Tuning an antibody against UPF0235 protein COU51_00825

The starting design is an antibody Fv that sits against the UPF0235 protein COU51_00825, mainly through its heavy-chain CDR-H3 loop. Every structure here is computed, and every effect comes from a model's rating of the interface rather than from a measurement.

Target sequence: MLINIKVIPNAKREQIKKTESGLRVYVNTPPEGGRANKAVIKLLSKELDVPKSKIEIISGEKSREKIIKINR

Starting design: VH: EVQLVQSGGGLVKPGGSLRLSCAASGITFDDYAMSWVRQAPGKGLEWVSVIGDGGNTRYADSVKGRFTISRDNSKNTLYLQMNSLRAEDTAVYYCARSNIPWSLFGGFEYWGQGTLVTVSS VL: DIQMTQSPSSLSASVGDRVTITCRASQSVGANLNWYQQKPGKAPKLLIYAAKYLESGVPSRFSGSGSETEFTLTISSLHPDDFATYYCQQTIPNTPTTFGQGTKVEIK

Predicted starting complex, target first:
């Protein structure tokens, strides 16, 4: 399963909102150093009830616009 | 087994109307965008319209104002109401389901068998 | 609107040949690029999604590469079943999806 996301770093509250372009993922971490990516995977794991090991960033590793693959 | 089974189509005069249907089975329907894609005889693929999981719609400029996409999630069915048909609308029409949930645009993982619409005097 | 241009428009090849088809986008699409195979009288079949990932059930002789504006579909050793028309498609989330004009692969 693929998911389009847009990451919003430095948010006051961590949350996920649906848009017509995919999911907007709010994390309270800074964008630098890969911490935002870890926070994104953690939040997706919780909200979608999927183990972190099944969640892969397949495009946009260094971009706020990412493609996520959830392995079955 | 996943199936998108199309119905409707046929021969119609210019200015006429048709309604196409696409019934899904064996797949998740509600969370995915559904599209119509057409192919004129001997030509390439042209995206026509999409309806998202939330009911939001988009149309190609060539059909805007004449075609209406809709869905009925209780019946797992996609529709295309085609009004004011023109000769250039002659094509095989395919329904397709996106491979990405919660997004209007994605790759088309599943396709219907196609239905021919011919607009001729 | 994003225009997708395929090359070549057609090619002739023999069984066992390596076939390469390119697709160029008028602006960057990241990895939002899919490849389809279509045989006469049939619906298109998804081969490659997200530029390089094989759809389930697609033979490993098919591969995709590229990003941004330039993409390649490769058939490492052509089979009789591979004579068809191939299409690329961009799927940037905020822009209407568009297809390339197609590449017809014919038997030599």
């Amino acid at each position: 399963m693929l998911i389009n996301i847009k990451v919003i770093p430095n948010a006051k509250r961590e949350q996920i909102k649906k848009t017509e372009s995919g999911l907007r993922v709010y994390v309270n971490t800074p964008p630098e150093g890969g911490r935002a990516n870890k926070a994104v995977i953690k939040l997706l794991s919780k909200e979608l009830d999927v183990p972190k090991s099944k969640i892969e960033i397949i495009s946009g590793e260094k971009s706020r616009e990412k493609i996520i693959k959830i392995n079955r | 087994e996943v199936q998108l089974v199309q119905s409707g189509g046929g021969l119609v005069k210019p200015g006429g109307s048709l309604r196409l249907s696409c019934a899904a089975s064996g797949i998740t329907f509600d969370d995915y965008a559904m599209s119509w894609v057409r192919q004129a005889p001997g030509k390439g693929l042209e995206w026509v319209s999409v309806i998202g999981d939330g009911g939001n719609t988009r149309y190609a400029d060539s059909v805007k104002g004449r075609f209406t996409i809709s869905r009925d999630n209780s019946k797992n069915t996609l529709y295309l109401q085609m009004n004011s048909l023109r000769a250039e609308d002659t094509a095989v029409y395919y329904c397709a389901r996106s491979n990405i949930p919660w997004s209007l645009f994605g790759g088309f993982e599943y396709w219907g068998q196609g239905t021919l619409v011919t607009v001729s005097s | 609107d994003i225009q997708m241009t395929q090359s070549p428009s057609s090619l002739s090849a023999s069984v066992g040949d390596r076939v390469t088809i390119t697709c160029r986008a008028s602006q960057s699409v990241g990895a939002n690029l899919n490849w389809y195979q279509q045989k006469p009288g049939k619906a298109p079949k998804l081969l490659i999604y997200a530029a390089k990932y094989l759809e389930s059930g697609v033979p490993s002789r098919f591969s995709g590469s590229g990003s941004e504006t330039e993409f390649t579909l490769t058939i490492s050793s052509l089979h009789p079943d591979d004579f068809a028309t191939y299409y690329c498609q961009q799927t940037i989330p905020n822009t209407p999806t568009t297809f390339g004009q197609g590449t017809k692969v014919e038997i030599k």

Residues are numbered sequentially along each chain, not by an antibody scheme. Heavy-chain Ile100 and Pro101 lie along the target's first strand, Met1 to Asn4, and heavy-chain Trp102 nestles among its nonpolar side chains. The target's loop from Thr19 to Gly22 meets both antibody chains, while two light-chain tyrosines touch target Leu2 and Ile58. Each mutant is compared with the template, meaning the best design so far.

What happens when heavy-chain L104Y is paired with light-chain P93N? Leu104 rests against target Glu20 and shares a backbone hydrogen bond with it, while Pro93, in CDR-L3, touches target Ser21. The predicted effect is strongly negative. The model cannot place this mutant reliably, so its contacts offer no explanation. A bulkier side chain and the loss of proline's rigidity could each disturb the fit around the target's loop.

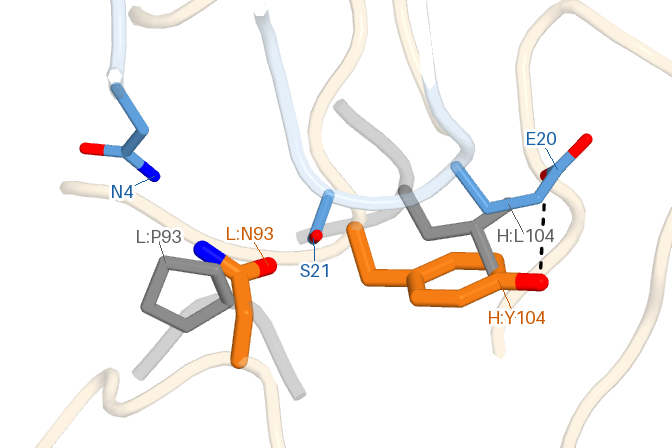
Light-chain P93N and heavy-chain L104Y near target Asn4, Glu20 and Ser21, with old side chains gray, new ones orange and target residues blue. The close-ups each come from a single predicted structure, whose polar contacts are dashed; only those that persist from model to model count as bonds in the text.

How does heavy-chain L104F fare alongside light-chain Y49M? Leu104 lies on target Glu20, and the framework residue Tyr49 on target Leu2. The pair is predicted to weaken binding. Both new residues keep those contacts, and light-chain Asn32 gains a hydrogen bond to target Asn4. However, heavy-chain Ile100 loses Asn4, and heavy-chain Ser103 loses its hydrogen bonds to Asn4 and target Ser21. This suggests a shifted CDR-H3, which either mutation might cause.

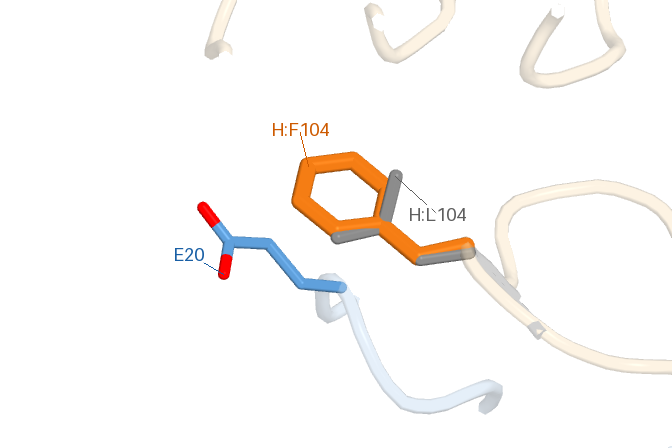
Heavy-chain L104F beside target Glu20.

What if the heavy chain takes I100W and L104Y together? Ile100 spans target Leu2, Ile3 and Asn4, and Leu104 sits on target Glu20. This is predicted to impair binding severely, and no dependable pose emerges. Two large rings may crowd the loop, though their separate effects are unknown.

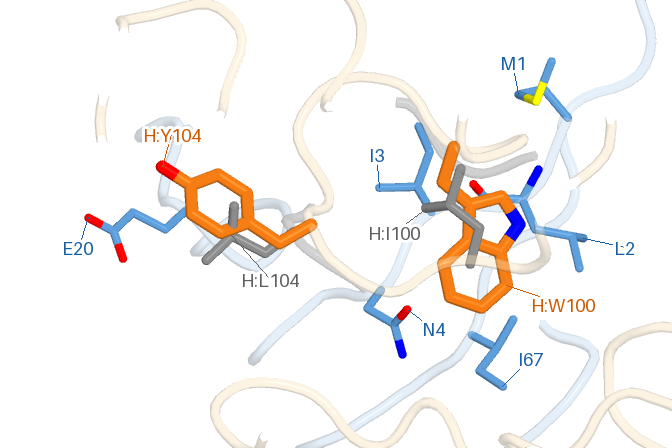
Heavy-chain I100W and L104Y with target Met1 to Asn4, Glu20 and Ile67.

What does heavy-chain W102Y do alone? Trp102 packs against target Ile3, Lys18, Leu23 and Leu48, and its backbone bonds to target Gly22. The mutation is predicted to weaken binding. Tyrosine keeps Lys18 and the backbone bond but loses all three aliphatic partners, while nearby contacts rearrange. Its smaller, more polar ring probably fills this greasy pocket less well than tryptophan's double ring.

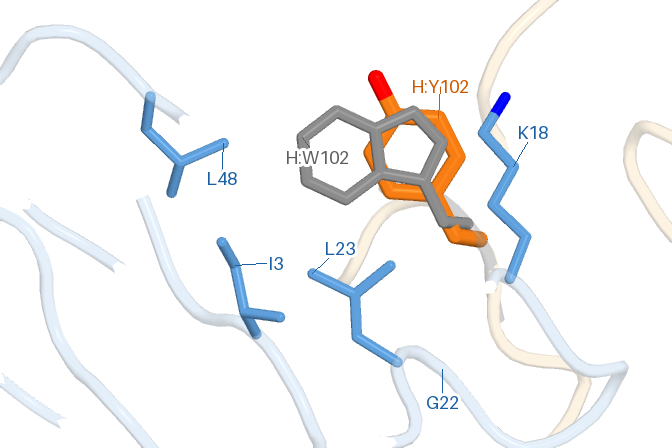
Heavy-chain W102Y among target Ile3, Lys18, Gly22, Leu23 and Leu48.

What comes of heavy-chain D53H with light-chain Y49W? Asp53, in CDR-H2, only grazes target Lys18, and Tyr49 leans on target Leu2. Predicted binding is far weaker, with the placement of the antibody uncertain. Removing a negative charge near lysine could matter, as could enlarging the ring beside Leu2.

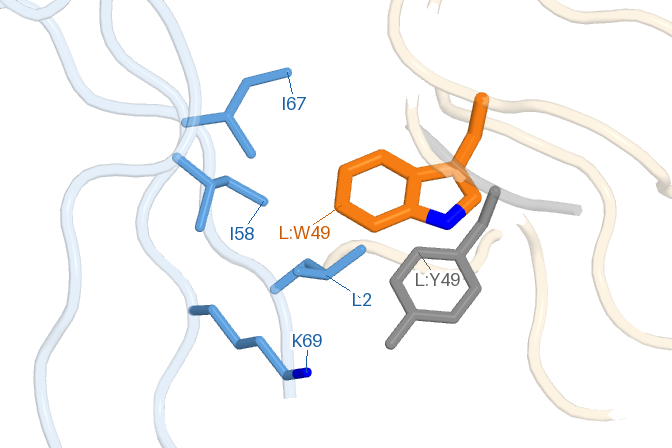
Light-chain Y49W near target Leu2, Ile58, Ile67 and Lys69.

And heavy-chain F105L with light-chain Y49E? Phe105 brushes target Asn4, while Tyr49 covers target Leu2. The predicted effect is strongly negative, and the model settles on no trustworthy arrangement. A charged glutamate would be a poor partner for leucine, but Phe105 might also help shape CDR-H3.

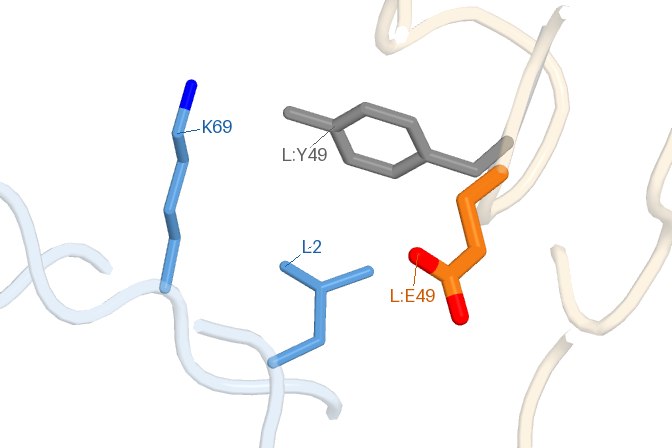
Light-chain Y49E near target Leu2 and Lys69.

What follows from combining W102Y and S103F in the heavy chain? Trp102 fills the nonpolar pocket, and Ser103 hydrogen-bonds to target Asn4 and the backbone of target Ser21 and Gly22. The combination is predicted to impair binding severely, leaving no reliable pose. The drop exceeds that of W102Y alone, so phenylalanine probably adds harm, being bulky and lacking serine's hydroxyl.

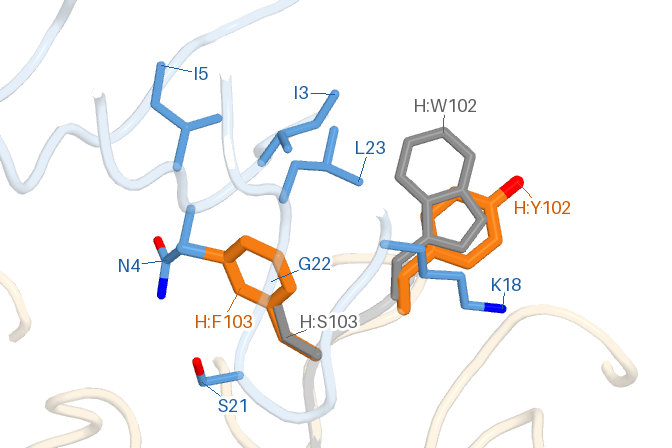
Heavy-chain W102Y and S103F with target Ile3, Asn4, Ile5, Lys18, Ser21, Gly22 and Leu23.

How does the interface respond to heavy-chain I100L? Ile100 runs along target Leu2, Ile3 and Asn4. Predicted binding is essentially unchanged, so the template stays. Leucine touches the same three residues, as befits a side chain of equal size and similar greasiness.

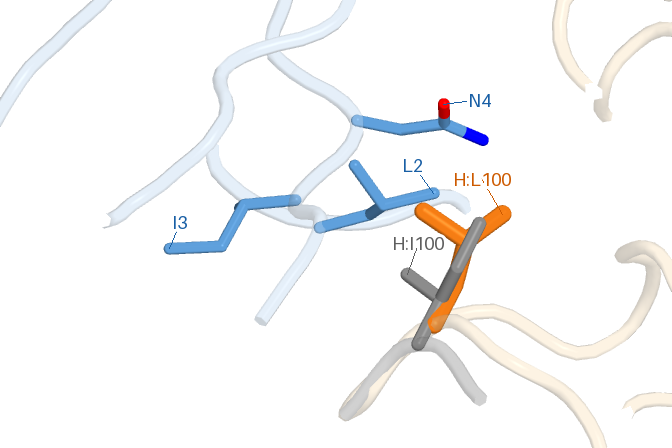
Heavy-chain I100L against target Leu2, Ile3 and Asn4.

What about D53V and N56S, both in heavy-chain CDR-H2? Asp53 is just within reach of target Lys18, and Asn56 hydrogen-bonds to target Glu20. Together they are predicted to weaken binding greatly, and the mutant's position is unresolved. Valine removes a charge and serine has a shorter reach, so either could loosen this polar patch.

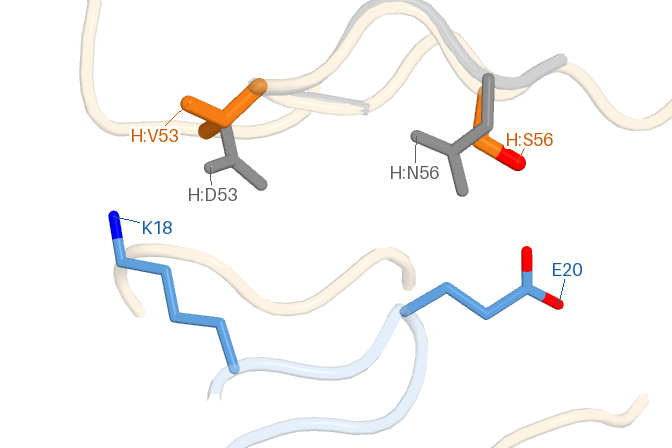
Heavy-chain N56S and D53V, laid onto the template's pose, near target Lys18 and Glu20.

Does light-chain Y53L make a difference? Tyr53, in CDR-L2, packs against target Ile58. The predicted effect is negative. Leucine only skims target Leu2, Ile58 and Lys69, which suggests that it is too short to lie firmly on this surface.

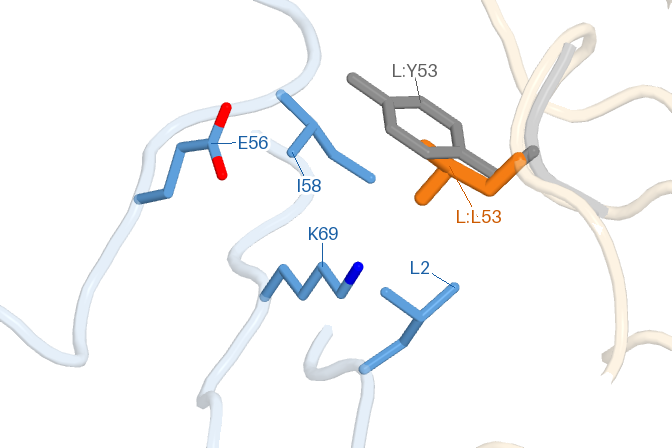
Light-chain Y53L near target Leu2, Glu56, Ile58 and Lys69.

What does heavy-chain P101I bring? Pro101 touches only target Met1. The mutation is predicted to improve binding, and this mutant becomes the template. Ile101 packs on Met1 and Ile3 and forms a backbone hydrogen bond with target Leu2. Proline has no amide hydrogen to donate, so replacing it plausibly lets CDR-H3 pair with the target's strand.

Heavy-chain Asn99 also bonds to the Leu2 backbone, and light-chain Tyr49 reaches target Ile58 and Lys69. These gains apparently outweigh the loss of heavy-chain Arg58's salt bridge and Leu104's backbone bond to target Glu20, and of light-chain Pro93's contact with target Ser21.

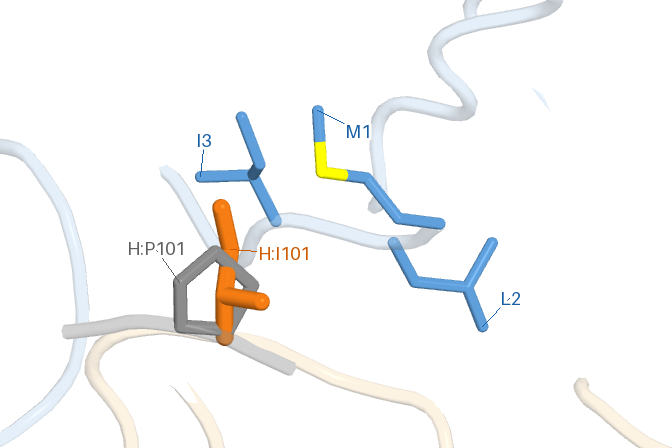
Heavy-chain P101I along target Met1, Leu2 and Ile3.

What happens with light-chain Y53F? In the current template, Tyr53 both packs on target Ile58 and hydrogen-bonds to its backbone. Predicted binding holds about level, and the mutation is not kept. Phenylalanine retains the packing without the bond, so the hydroxyl seems to contribute little.

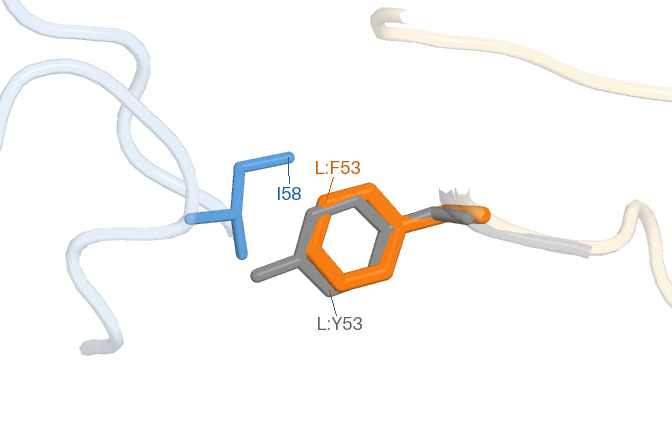
Light-chain Y53F beside target Ile58.

How do heavy-chain I100L and light-chain Y53R work as a pair? Ile100 contacts target Leu2 to Asn4, and Tyr53 holds target Ile58 by packing and a hydrogen bond. The pair is predicted to strengthen binding, and both mutations join P101I in the template. Arg53 keeps both interactions with Ile58, its long side chain offering a packing surface and a polar tip, while Leu100 packs only on Leu2.

Heavy-chain Arg58 and Leu104 regain their bonds to target Glu20, although hydrogen bonds from heavy-chain Asn99 and Ser103 and light-chain Tyr49 are lost. The restored grip on Glu20 may explain the gain. I100L was neutral earlier, which hints at arginine, but the template differed and Y53R is never tested alone.

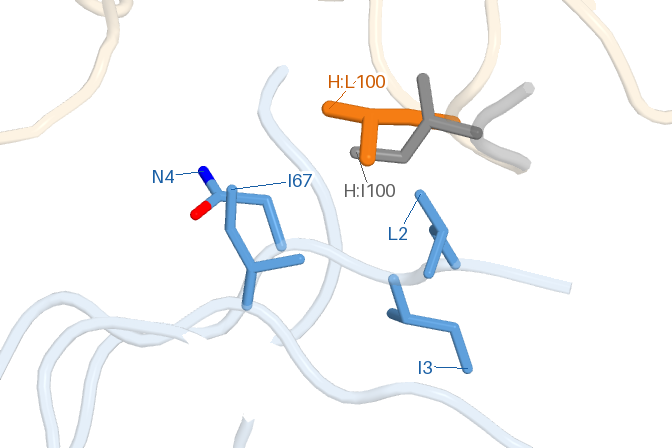
Heavy-chain I100L near target Leu2, Ile3, Asn4 and Ile67.

What if the heavy chain receives L100N and L104Q? Leu100 rests on target Leu2, and Leu104 packs against and bonds to target Glu20. The predicted effect is strongly negative. Asn100 keeps Leu2 and bonds to target Asn4, but Gln104 hardly reaches Glu20, and heavy-chain Asn56 and Arg58 lose their bonds to it. New polar contacts elsewhere, including a salt bridge from light-chain Arg53 to target Glu56, seem unable to make up for releasing the target's loop.

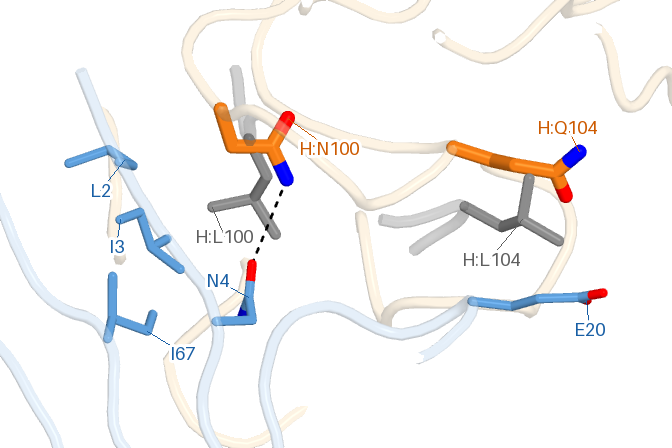
Heavy-chain L100N and L104Q with target Leu2, Ile3, Asn4, Glu20 and Ile67.

What is the effect of heavy-chain D53L? In this template, Asp53 forms a salt bridge with target Lys18. The mutation is predicted to impair binding severely. Leucine makes only glancing contact with the lysine and cannot complement its charge. The earlier mutants that replaced this aspartate also fared poorly, consistent with a need for negative charge here.

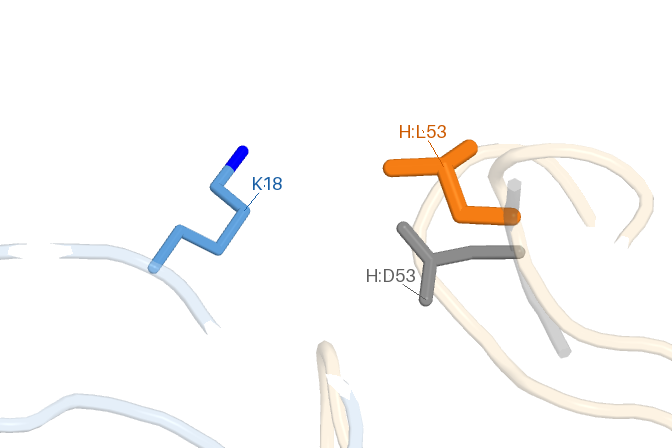
Heavy-chain D53L beside target Lys18.

The best design overall carries heavy-chain I100L and P101I and light-chain Y53R. It is predicted to bind far better than the starting design, and its interface is modelled with confidence.

Final design: VH: EVQLVQSGGGLVKPGGSLRLSCAASGITFDDYAMSWVRQAPGKGLEWVSVIGDGGNTRYADSVKGRFTISRDNSKNTLYLQMNSLRAEDTAVYYCARSNLIWSLFGGFEYWGQGTLVTVSS VL: DIQMTQSPSSLSASVGDRVTITCRASQSVGANLNWYQQKPGKAPKLLIYAAKRLESGVPSRFSGSGSETEFTLTISSLHPDDFATYYCQQTIPNTPTTFGQGTKVEIK

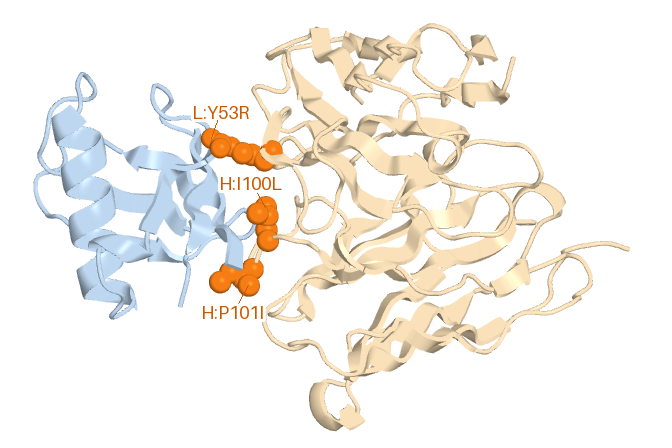
The final complex, with the target pale blue, the antibody pale orange and the side chains that differ from the start as orange spheres.

For this target, the predictions favor a CDR-H3 that pairs with the first strand and fills the adjoining pocket. In the heavy chain, that means leucine or isoleucine at 100, isoleucine with its free backbone amide at 101, and tryptophan at 102. Heavy-chain Asp53 should face target Lys18, while Asn56, Arg58 and Leu104 hold target Glu20 and a small, polar Ser103 meets target Ser21. In the light chain, they favor keeping Tyr49 over target Leu2 and placing arginine or an aromatic ring at 53 against target Ile58.

The clearest things to avoid are proline at heavy-chain 101, a smaller ring at 102, loss of the charge at heavy-chain 53, and leucine at light-chain 53. Aromatics at heavy-chain 100, 103 or 104, polar amides at 100 and 104, and replacements for light-chain Tyr49 also look unfavorable, though that evidence comes only from paired mutations.